# Tuning a minibinder against a DUF1289 protein

The starting design is a 69-residue minibinder with three helices. It lays its third helix along the target, a DUF1289 domain-containing protein from a Gammaproteobacteria bacterium, while an early loop and the other helices add contacts.

Target sequence: MSRTGMPRIDTSRIGTPCIGICSSGIGDSVCRGCMRCAHEVSQWNGFSDAERQLVWARLDRFLVQIVNNRLELRDVALLKAALADWNIPCDAARPPQRWLYDLLRLAGSRIGDRAACGFGVLPGSEDLSTAQLCRAIEREWHALSLAHFERYIAPGLGLIQSS

Starting binder: QSFFGRYLNLAEIERLMERIEREAEEQGLSAEEYIEKALEELANEDDDEEYEDLLIYVYARIREAQEEQ

In silico complex, binder last:
Amino acid sequence: MSRTGMPRIDTSRIGTPCIGICSSGIGDSVCRGCMRCAHEVSQWNGFSDAERQLVWARLDRFLVQIVNNRLELRDVALLKAALADWNIPCDAARPPQRWLYDLLRLAGSRIGDRAACGFGVLPGSEDLSTAQLCRAIEREWHALSLAHFERYIAPGLGLIQSS
Amino acid sequence: QSFFGRYLNLAEIERLMERIEREAEEQGLSAEEYIEKALEELANEDDDEEYEDLLIYVYARIREAQEEQ
């Protein structure tokens, strides 16, 4: 859709949310890795920047809620330092809760002192290992994304009758 | 400011789920029917996306718990 006379740089800075785990090809309506809907995965290369931004905004909004249910960000500077120590990119376009999720996923059990990484664990999650926390966050993020897809997205695609 | 103006932690969400289950029972509805009714009422007001997301999340949690056990 770059035919409107405004020059567009085809090297958009709005990259894919894909993390290398894709389940949309096996029938999942929502990818268990990146939480995009299956049609968003398949059509991503054809999306405008505006469409990609809407997908990212939804993914970020949901992840912020799910992370905040279980974890408390206490010190963003310490979180950034921890990401740097593990050579994990800290994308400024993402909310800090995404940075925290990436830390849990990529540093894993090597996180020895959670407070030193700038976060704490809220009541109800204190006894969970880092792996258990990460799995719980992913399961709940997927559950929210799937319920949202079924209520608001699928009817517009003609897949589920909602009313 | 949104429904609570902030994000709820897991304990607060569990208390909300219990309140929803109690209120649904008082009206003779399942928790799912109660939440669906609340979501339809929000669609008429249009501006509380965060509360809507919270209700969708609570709906997903209740359904998941029923299906697993």

On the binder's third helix, I56, Y57 and A60 cover a largely nonpolar target patch that includes I66, A143, L144 and A147. Salt bridges surround it, reaching target R61, R139, E150 and R151. Binder Y7, L10 and I13 sit along the target helix between V64 and R70.

Every structure and outcome here reflects what a prediction model makes of the interface, and none is a laboratory measurement. Substitutions are always in the binder, and each variant is built on and compared with the baseline, the best design so far.

## 1. Y7S/I13L

What happens when the loop tyrosine shrinks to serine and an isoleucine in helix 1 becomes leucine?

Result: The predicted effect is negative. Binder Y7 rests against target V64, Q65 and N68, and I13 against target N69. The variant cannot be placed reliably, possibly because serine covers so much less surface.

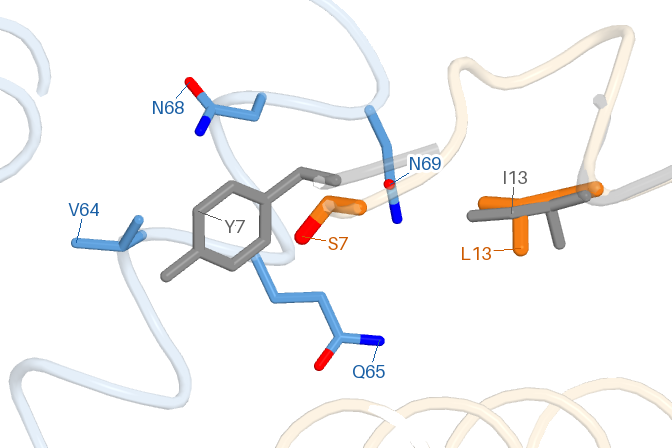
Y7S/I13L beside target V64, Q65, N68 and N69, with old side chains gray, new ones orange and target residues blue. Here and below, any dashes link polar atoms that lie close in one sampled model; some don't hold up in repeat predictions, and the text doesn't count them.

## 2. Y7T/L10M

How does threonine in the loop fare alongside methionine in helix 1?

Result: This is a poorer predicted binder. Binder L10 shares a backbone hydrogen bond with target N69 and leans on target R70. Methionine could keep both, making the lost ring a suspect, but the variant's position is too uncertain to check.

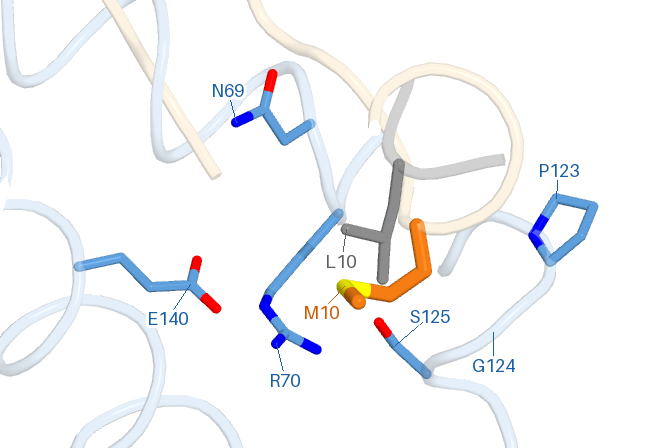
L10M, overlaid on the earlier pose, near target N69, R70 and P123.

## 3. Y7D/E52Y

What if the loop trades tyrosine for an acid while helix 3 does the reverse?

Result: The exchange has a negative predicted effect. It removes both the loop's ring and the glutamate that hydrogen-bonds to target Y152. No dependable complex emerges to show which matters more.

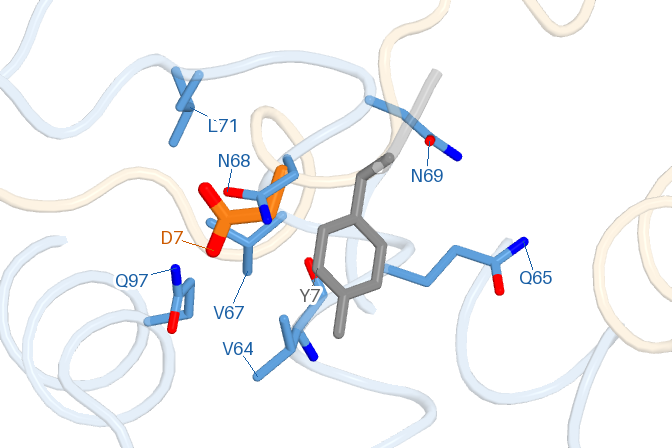
Y7D, overlaid on the earlier pose, near target V64, Q65 and N68.

## 4. L10D/E36Q

What follows from adding a charge to helix 1 and removing one from helix 2?

Result: Predicted binding is poorer, with no clear placement. Glutamine cannot reproduce the salt bridge from binder E36 to target R151, and aspartate probably mimics leucine's packing against target R70 badly.

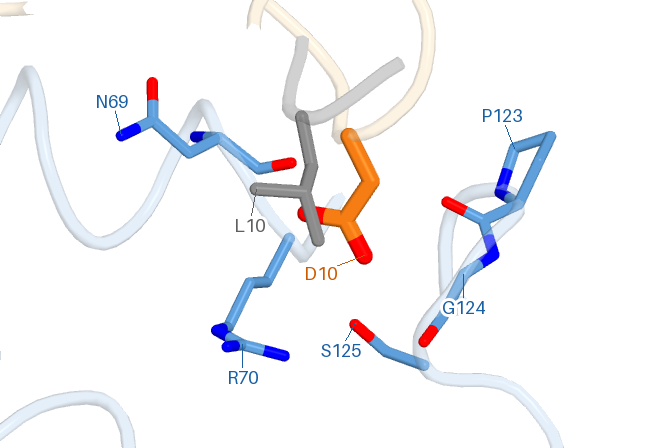
L10D, overlaid on the earlier pose, near target N69 and R70.

## 5. L10P/E52D

How do proline in helix 1 and a shorter acid in helix 3 compare?

Result: Their predicted effect is negative, and the docking is uncertain. Proline has no backbone NH and may disturb the pairing with target N69, while aspartate may fall short of target Y152.

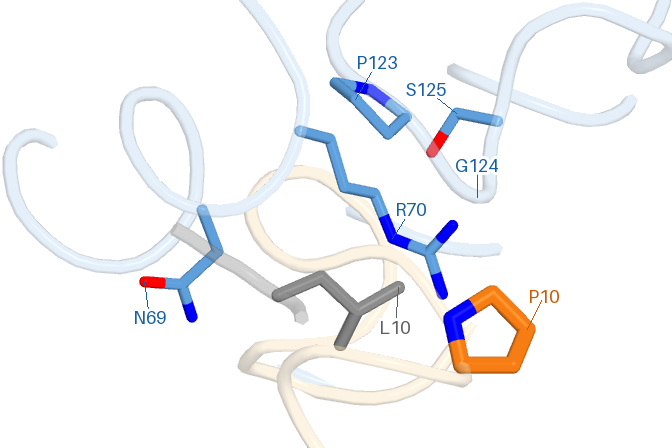
L10P, overlaid on the earlier pose, near target N69 and R70.

## 6. E36K/E52R

What does reversing the charge of two glutamates do?

Result: It gives a poorer predicted binder with no settled orientation. The original acids meet target R151 and Y152, so the new positive charges may be repelled around that arginine.

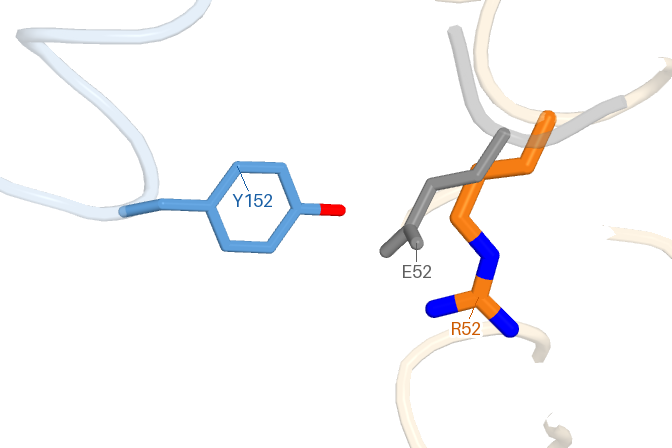
E52R, overlaid on the earlier pose, near target Y152.

## 7. L39Y/Y57E

What if helix 2 gains a tyrosine and helix 3 swaps one for glutamate?

Result: The effect is predicted to be negative. Binder L39 touches target R151, while Y57 lies against target I66 and L144 and hydrogen-bonds to E140. The new contacts are unresolved, but glutamate would plausibly put charge near nonpolar groups and another acid.

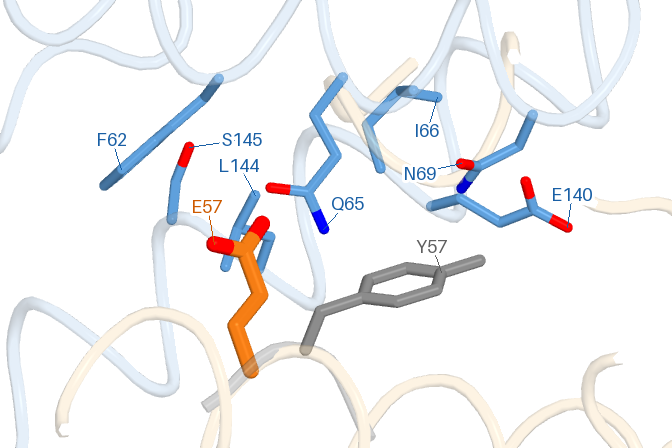
Y57E, overlaid on the earlier pose, near target I66, E140 and L144.

## 8. L39F/R63S

How does phenylalanine in helix 2 combine with serine in helix 3?

Result: The pair makes a poorer predicted binder, again without a trustworthy pose. Serine cannot form binder R63's salt bridge to target E150, and the bulkier ring may fit less well against target R151.

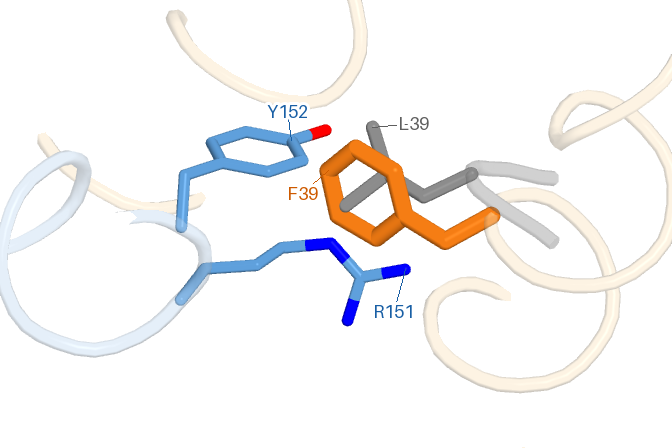
L39F, overlaid on the earlier pose, near target R151 and Y152.

## 9. Y7A/I13M

What comes of alanine in the loop and a flexible methionine near target N69?

Result: The predicted effect is negative, and the binder's placement is doubtful. Alanine is probably too small to cover target V64, Q65 and N68 as tyrosine does, though methionine may share the blame.

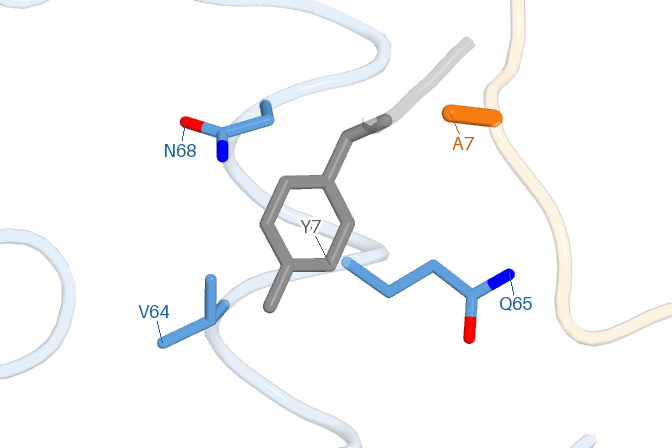
Y7A beside target V64, Q65 and N68.

## 10. L10V/I13A

What happens when two nonpolar side chains on helix 1 get smaller?

Result: Binding is predicted to be poorer. Trimming them may weaken packing against target N69 and R70, although there is no reliable structure to confirm it. The starting design remains the baseline.

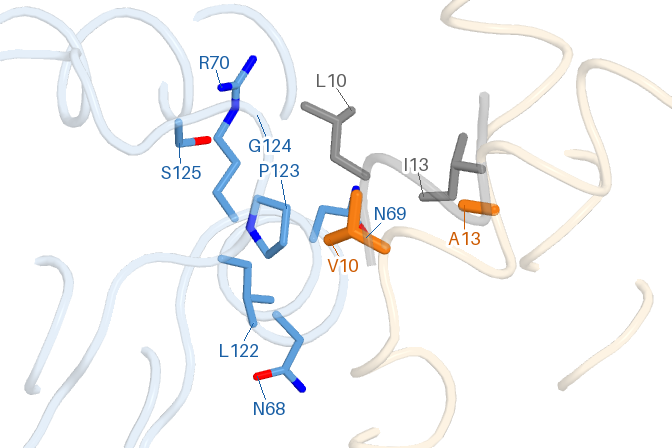
L10V/I13A, overlaid on the earlier pose, near target N69, R70 and P123.

## 11. E36G/E64M

What if two salt-bridging glutamates become glycine and methionine?

Result: This is a far better predicted binder and becomes the baseline. Binder G36 replaces the salt bridge to target R151 with a hydrogen bond from its backbone. M64 gives up the bridge to target R139 and nestles against target R139, E140 and A143, plausibly extending the nonpolar contact.

Elsewhere, binder L10 reaches target G124 and binder Y59 reaches target A147, while I13 leaves target N69. The gain comes despite binder R61 approaching the like-charged target R70, and it cannot be assigned to either substitution alone.

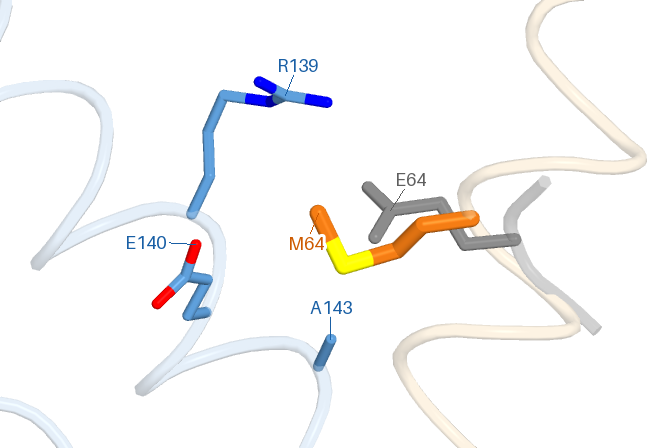
E64M beside target R139, E140 and A143.

## 12. L8Q/Y57H

How do a polar loop residue and a smaller ring on helix 3 fare?

Result: The predicted effect is strongly negative. In the baseline, Y57 packs against target I66 and L144 and hydrogen-bonds to target N69 and E140, whereas histidine only grazes this area. Position 8 makes little contact either way, yet neighbouring Y7 loses its packing, suggesting that the loop also shifts.

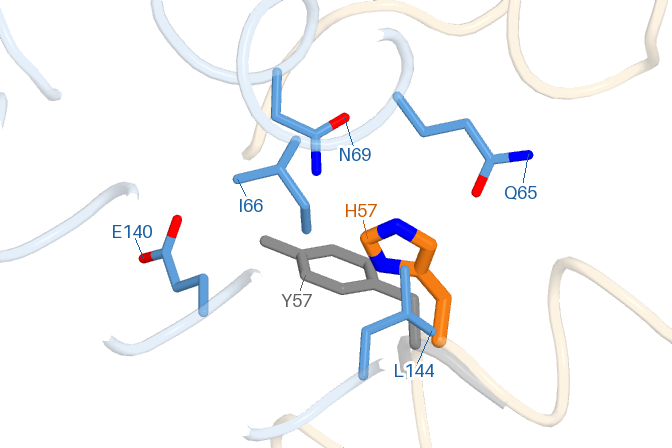
Y57H beside target I66, N69, E140 and L144.

## 13. L8S/D53E

What about serine in the loop with a longer acid on helix 3?

Result: This variant is a poorer predicted binder. E53 keeps the salt bridge to target R61 but no longer packs against it. Binder Y7 again loses its contacts, hinting that L8 helps position the loop. New contacts from binder F4 to target Q65 and binder E52 to target Y152 apparently do not compensate.

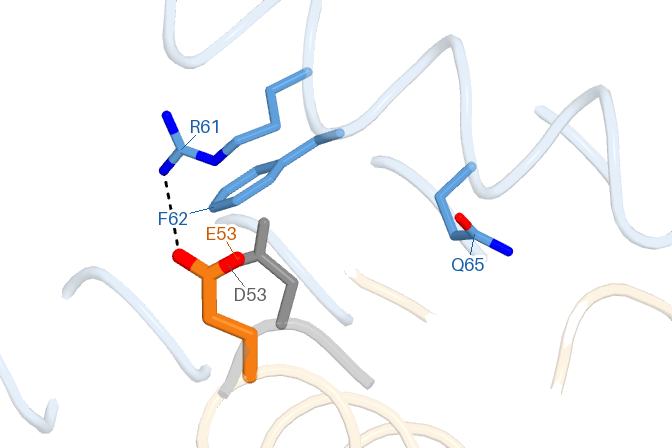
D53E beside target R61, F62 and Q65.

## 14. E52L/Y57H

How does histidine at 57 behave when paired with leucine at 52?

Result: Predicted binding is far poorer, with no credible docking. Binder E52 only brushes target Y152 in this baseline, so losing Y57's packing and hydrogen bonds seems the likelier cause.

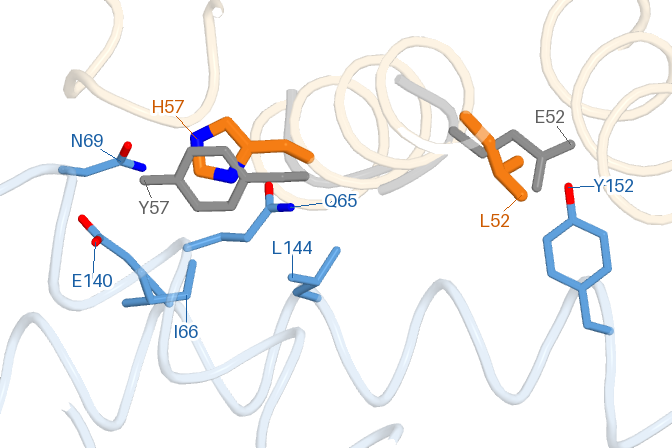
E52L/Y57H beside target I66, E140, L144 and Y152.

## 15. E40D/D53Q

What if an acid on helix 2 shortens and one on helix 3 becomes a neutral amide?

Result: The predicted effect is positive, and both substitutions join the baseline. D40 forms a salt bridge with target R151, which E40 hardly reaches. Q53 trades its salt bridge for hydrogen bonds to target Q65 and to the side chain and backbone of target R61, while lying against both residues and F62. An amide both donates and accepts hydrogen bonds, which may suit this site. Binder E52 also regains its bond to target Y152, while Y57 loses its bond to target N69.

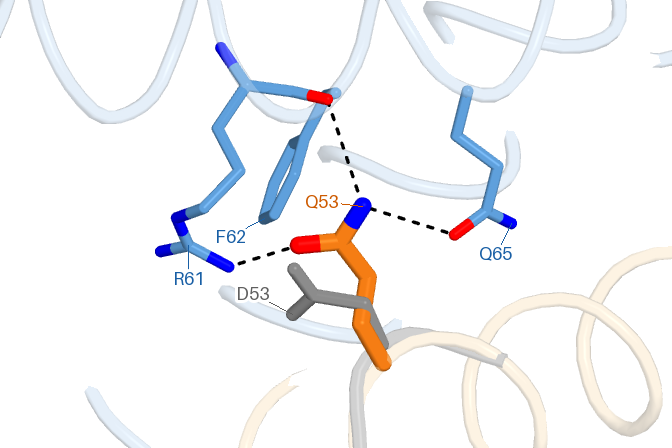
D53Q beside target R61, F62 and Q65.

## 16. Y7Q/Q53W

What do glutamine in the loop and tryptophan on helix 3 bring?

Result: They make a much poorer predicted binder. W53 rests on target R61, F62 and H148 but lacks glutamine's hydrogen bonds. Q7 touches target N68 and bonds to N69, abandoning V64 and Q65. Although binder Y57 recovers its bond to target N69, backbone bonds from binder L8 to target N69 and binder G36 to target R151 disappear, suggesting a widespread disturbance.

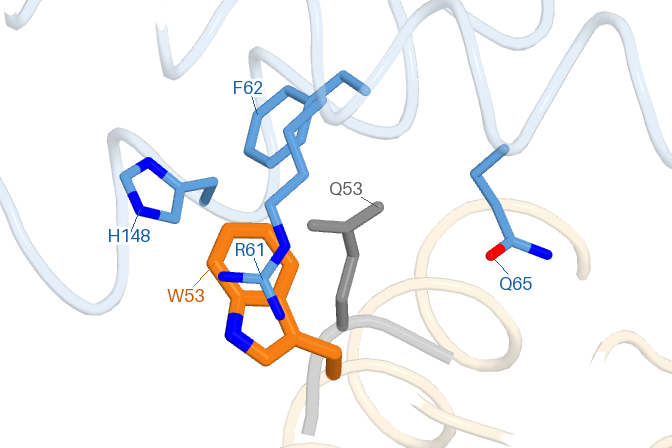
Q53W beside target R61, F62, Q65 and H148.

## 17. L10M/I56L

What happens when two nonpolar interface residues change shape?

Result: The variant is a better predicted binder and is carried forward. M10 keeps leucine's contacts and adds packing against target N69 and a backbone hydrogen bond with target P123. Binder N9 and A11 also engage that proline, A11 through a backbone bond. L56 stays on target L144 and A147 and exchanges Y152 for H148, while binder Y57 leaves target L144.

Closer pairing with the target loop may explain the gain. L10M also appears in variant 2, so its partner substitution or the surrounding sequence evidently matters.

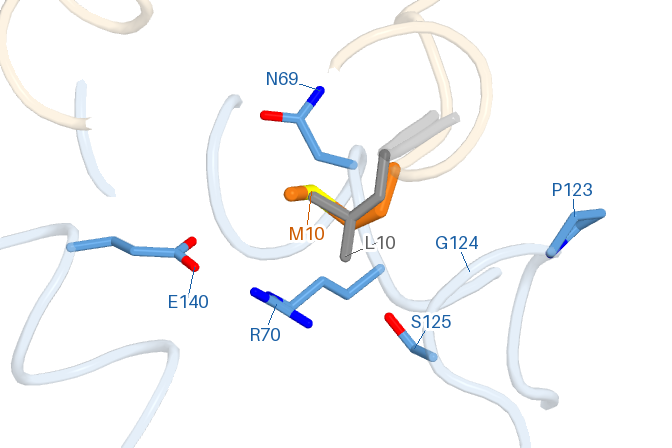
L10M beside target N69, R70, P123 and G124.

## 18. L56F/Y57F

How do adjacent phenylalanines sit on the nonpolar patch?

Result: Their predicted effect is negative. F56 extends to target R151 and Y152, but F57 lacks the hydroxyl that bonds to target E140. Binder A60 gains target L144, while binder Q53 stops packing against target F62 and Q65, and binder R61 against target E140. The added bulk may displace useful neighbours.

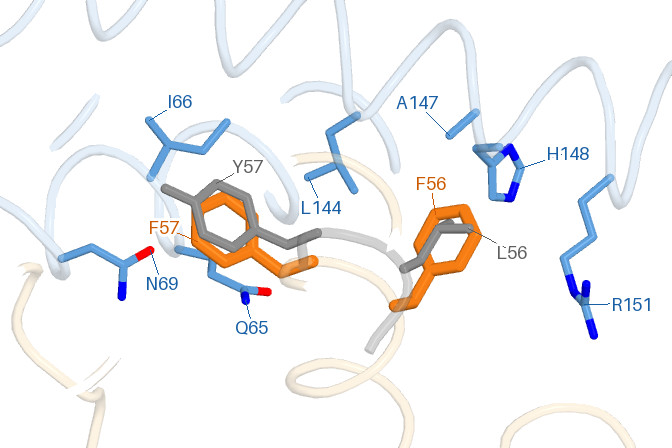
L56F/Y57F beside target I66, L144, A147 and H148.

## 19. Q53D/L54A

What if aspartate returns to 53 and its neighbour shrinks to alanine?

Result: Predicted binding is poorer, so the baseline stands. D53 offers only a salt bridge to target R61 in place of glutamine's hydrogen bonds and packing, although binder Y7 gains target V64 and binder L56 gains target Y152. Position 54 merely skims target Q65 either way, which points toward the loss of glutamine.

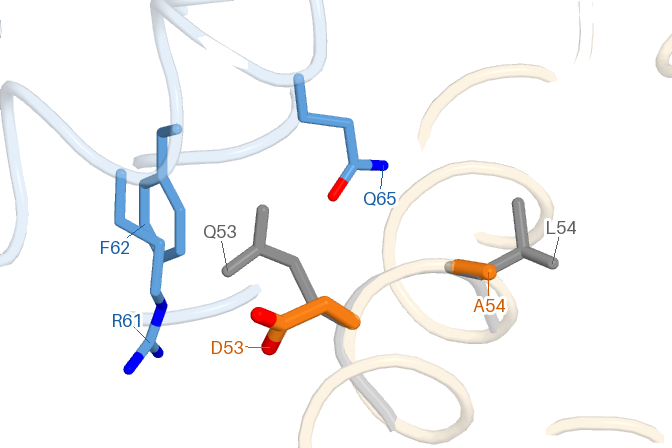
Q53D/L54A beside target R61, F62 and Q65.

## What this target wants

The best design is variant 17, carrying L10M/E36G/E40D/D53Q/I56L/E64M. It is a far better predicted binder than the start, with a confidently modelled interface.

Final binder: QSFFGRYLNMAEIERLMERIEREAEEQGLSAEEYIGKALDELANEDDDEEYEQLLLYVYARIRMAQEEQ

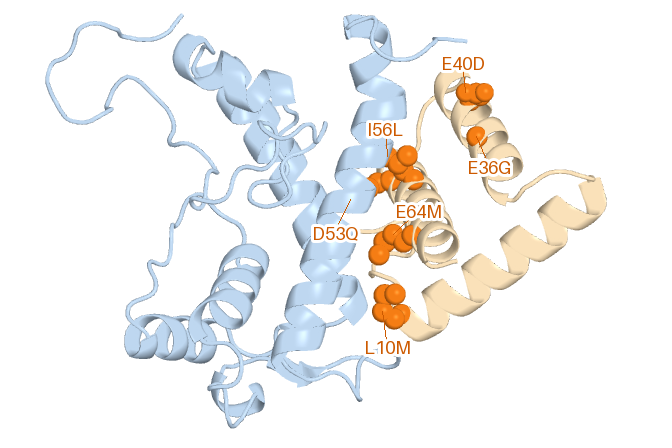
The final complex, with the target pale blue, the binder pale orange and side chains that differ from the start as orange spheres.

Because substitutions come in pairs, preferences at single positions are inferences. On binder helix 3, the predictions favor glutamine at 53 for target R61 and Q65, and tyrosine at 57 for target I66 and E140. Leucine at 56, alanine at 60 and methionine at 64 supply nonpolar surface along the target helix from R139 to H148. Binder E52 bonds to target Y152, and binder R61, R63 and E68 pair with target E140, E150 and R139, respectively.

Near the binder's N terminus, they favor tyrosine at 7, leucine at 8 and methionine at 10, with backbone bonds to target N69 and P123. On helix 2, they favor G36, L39 and D40 around target R151.

The predictions argue against small or polar replacements at binder positions 7 and 8, replacing Y57, an acid or bulky ring at 53, and positive charges facing target R151 and Y152. They also suggest that a salt bridge can be worth giving up when close packing or hydrogen bonds take its place.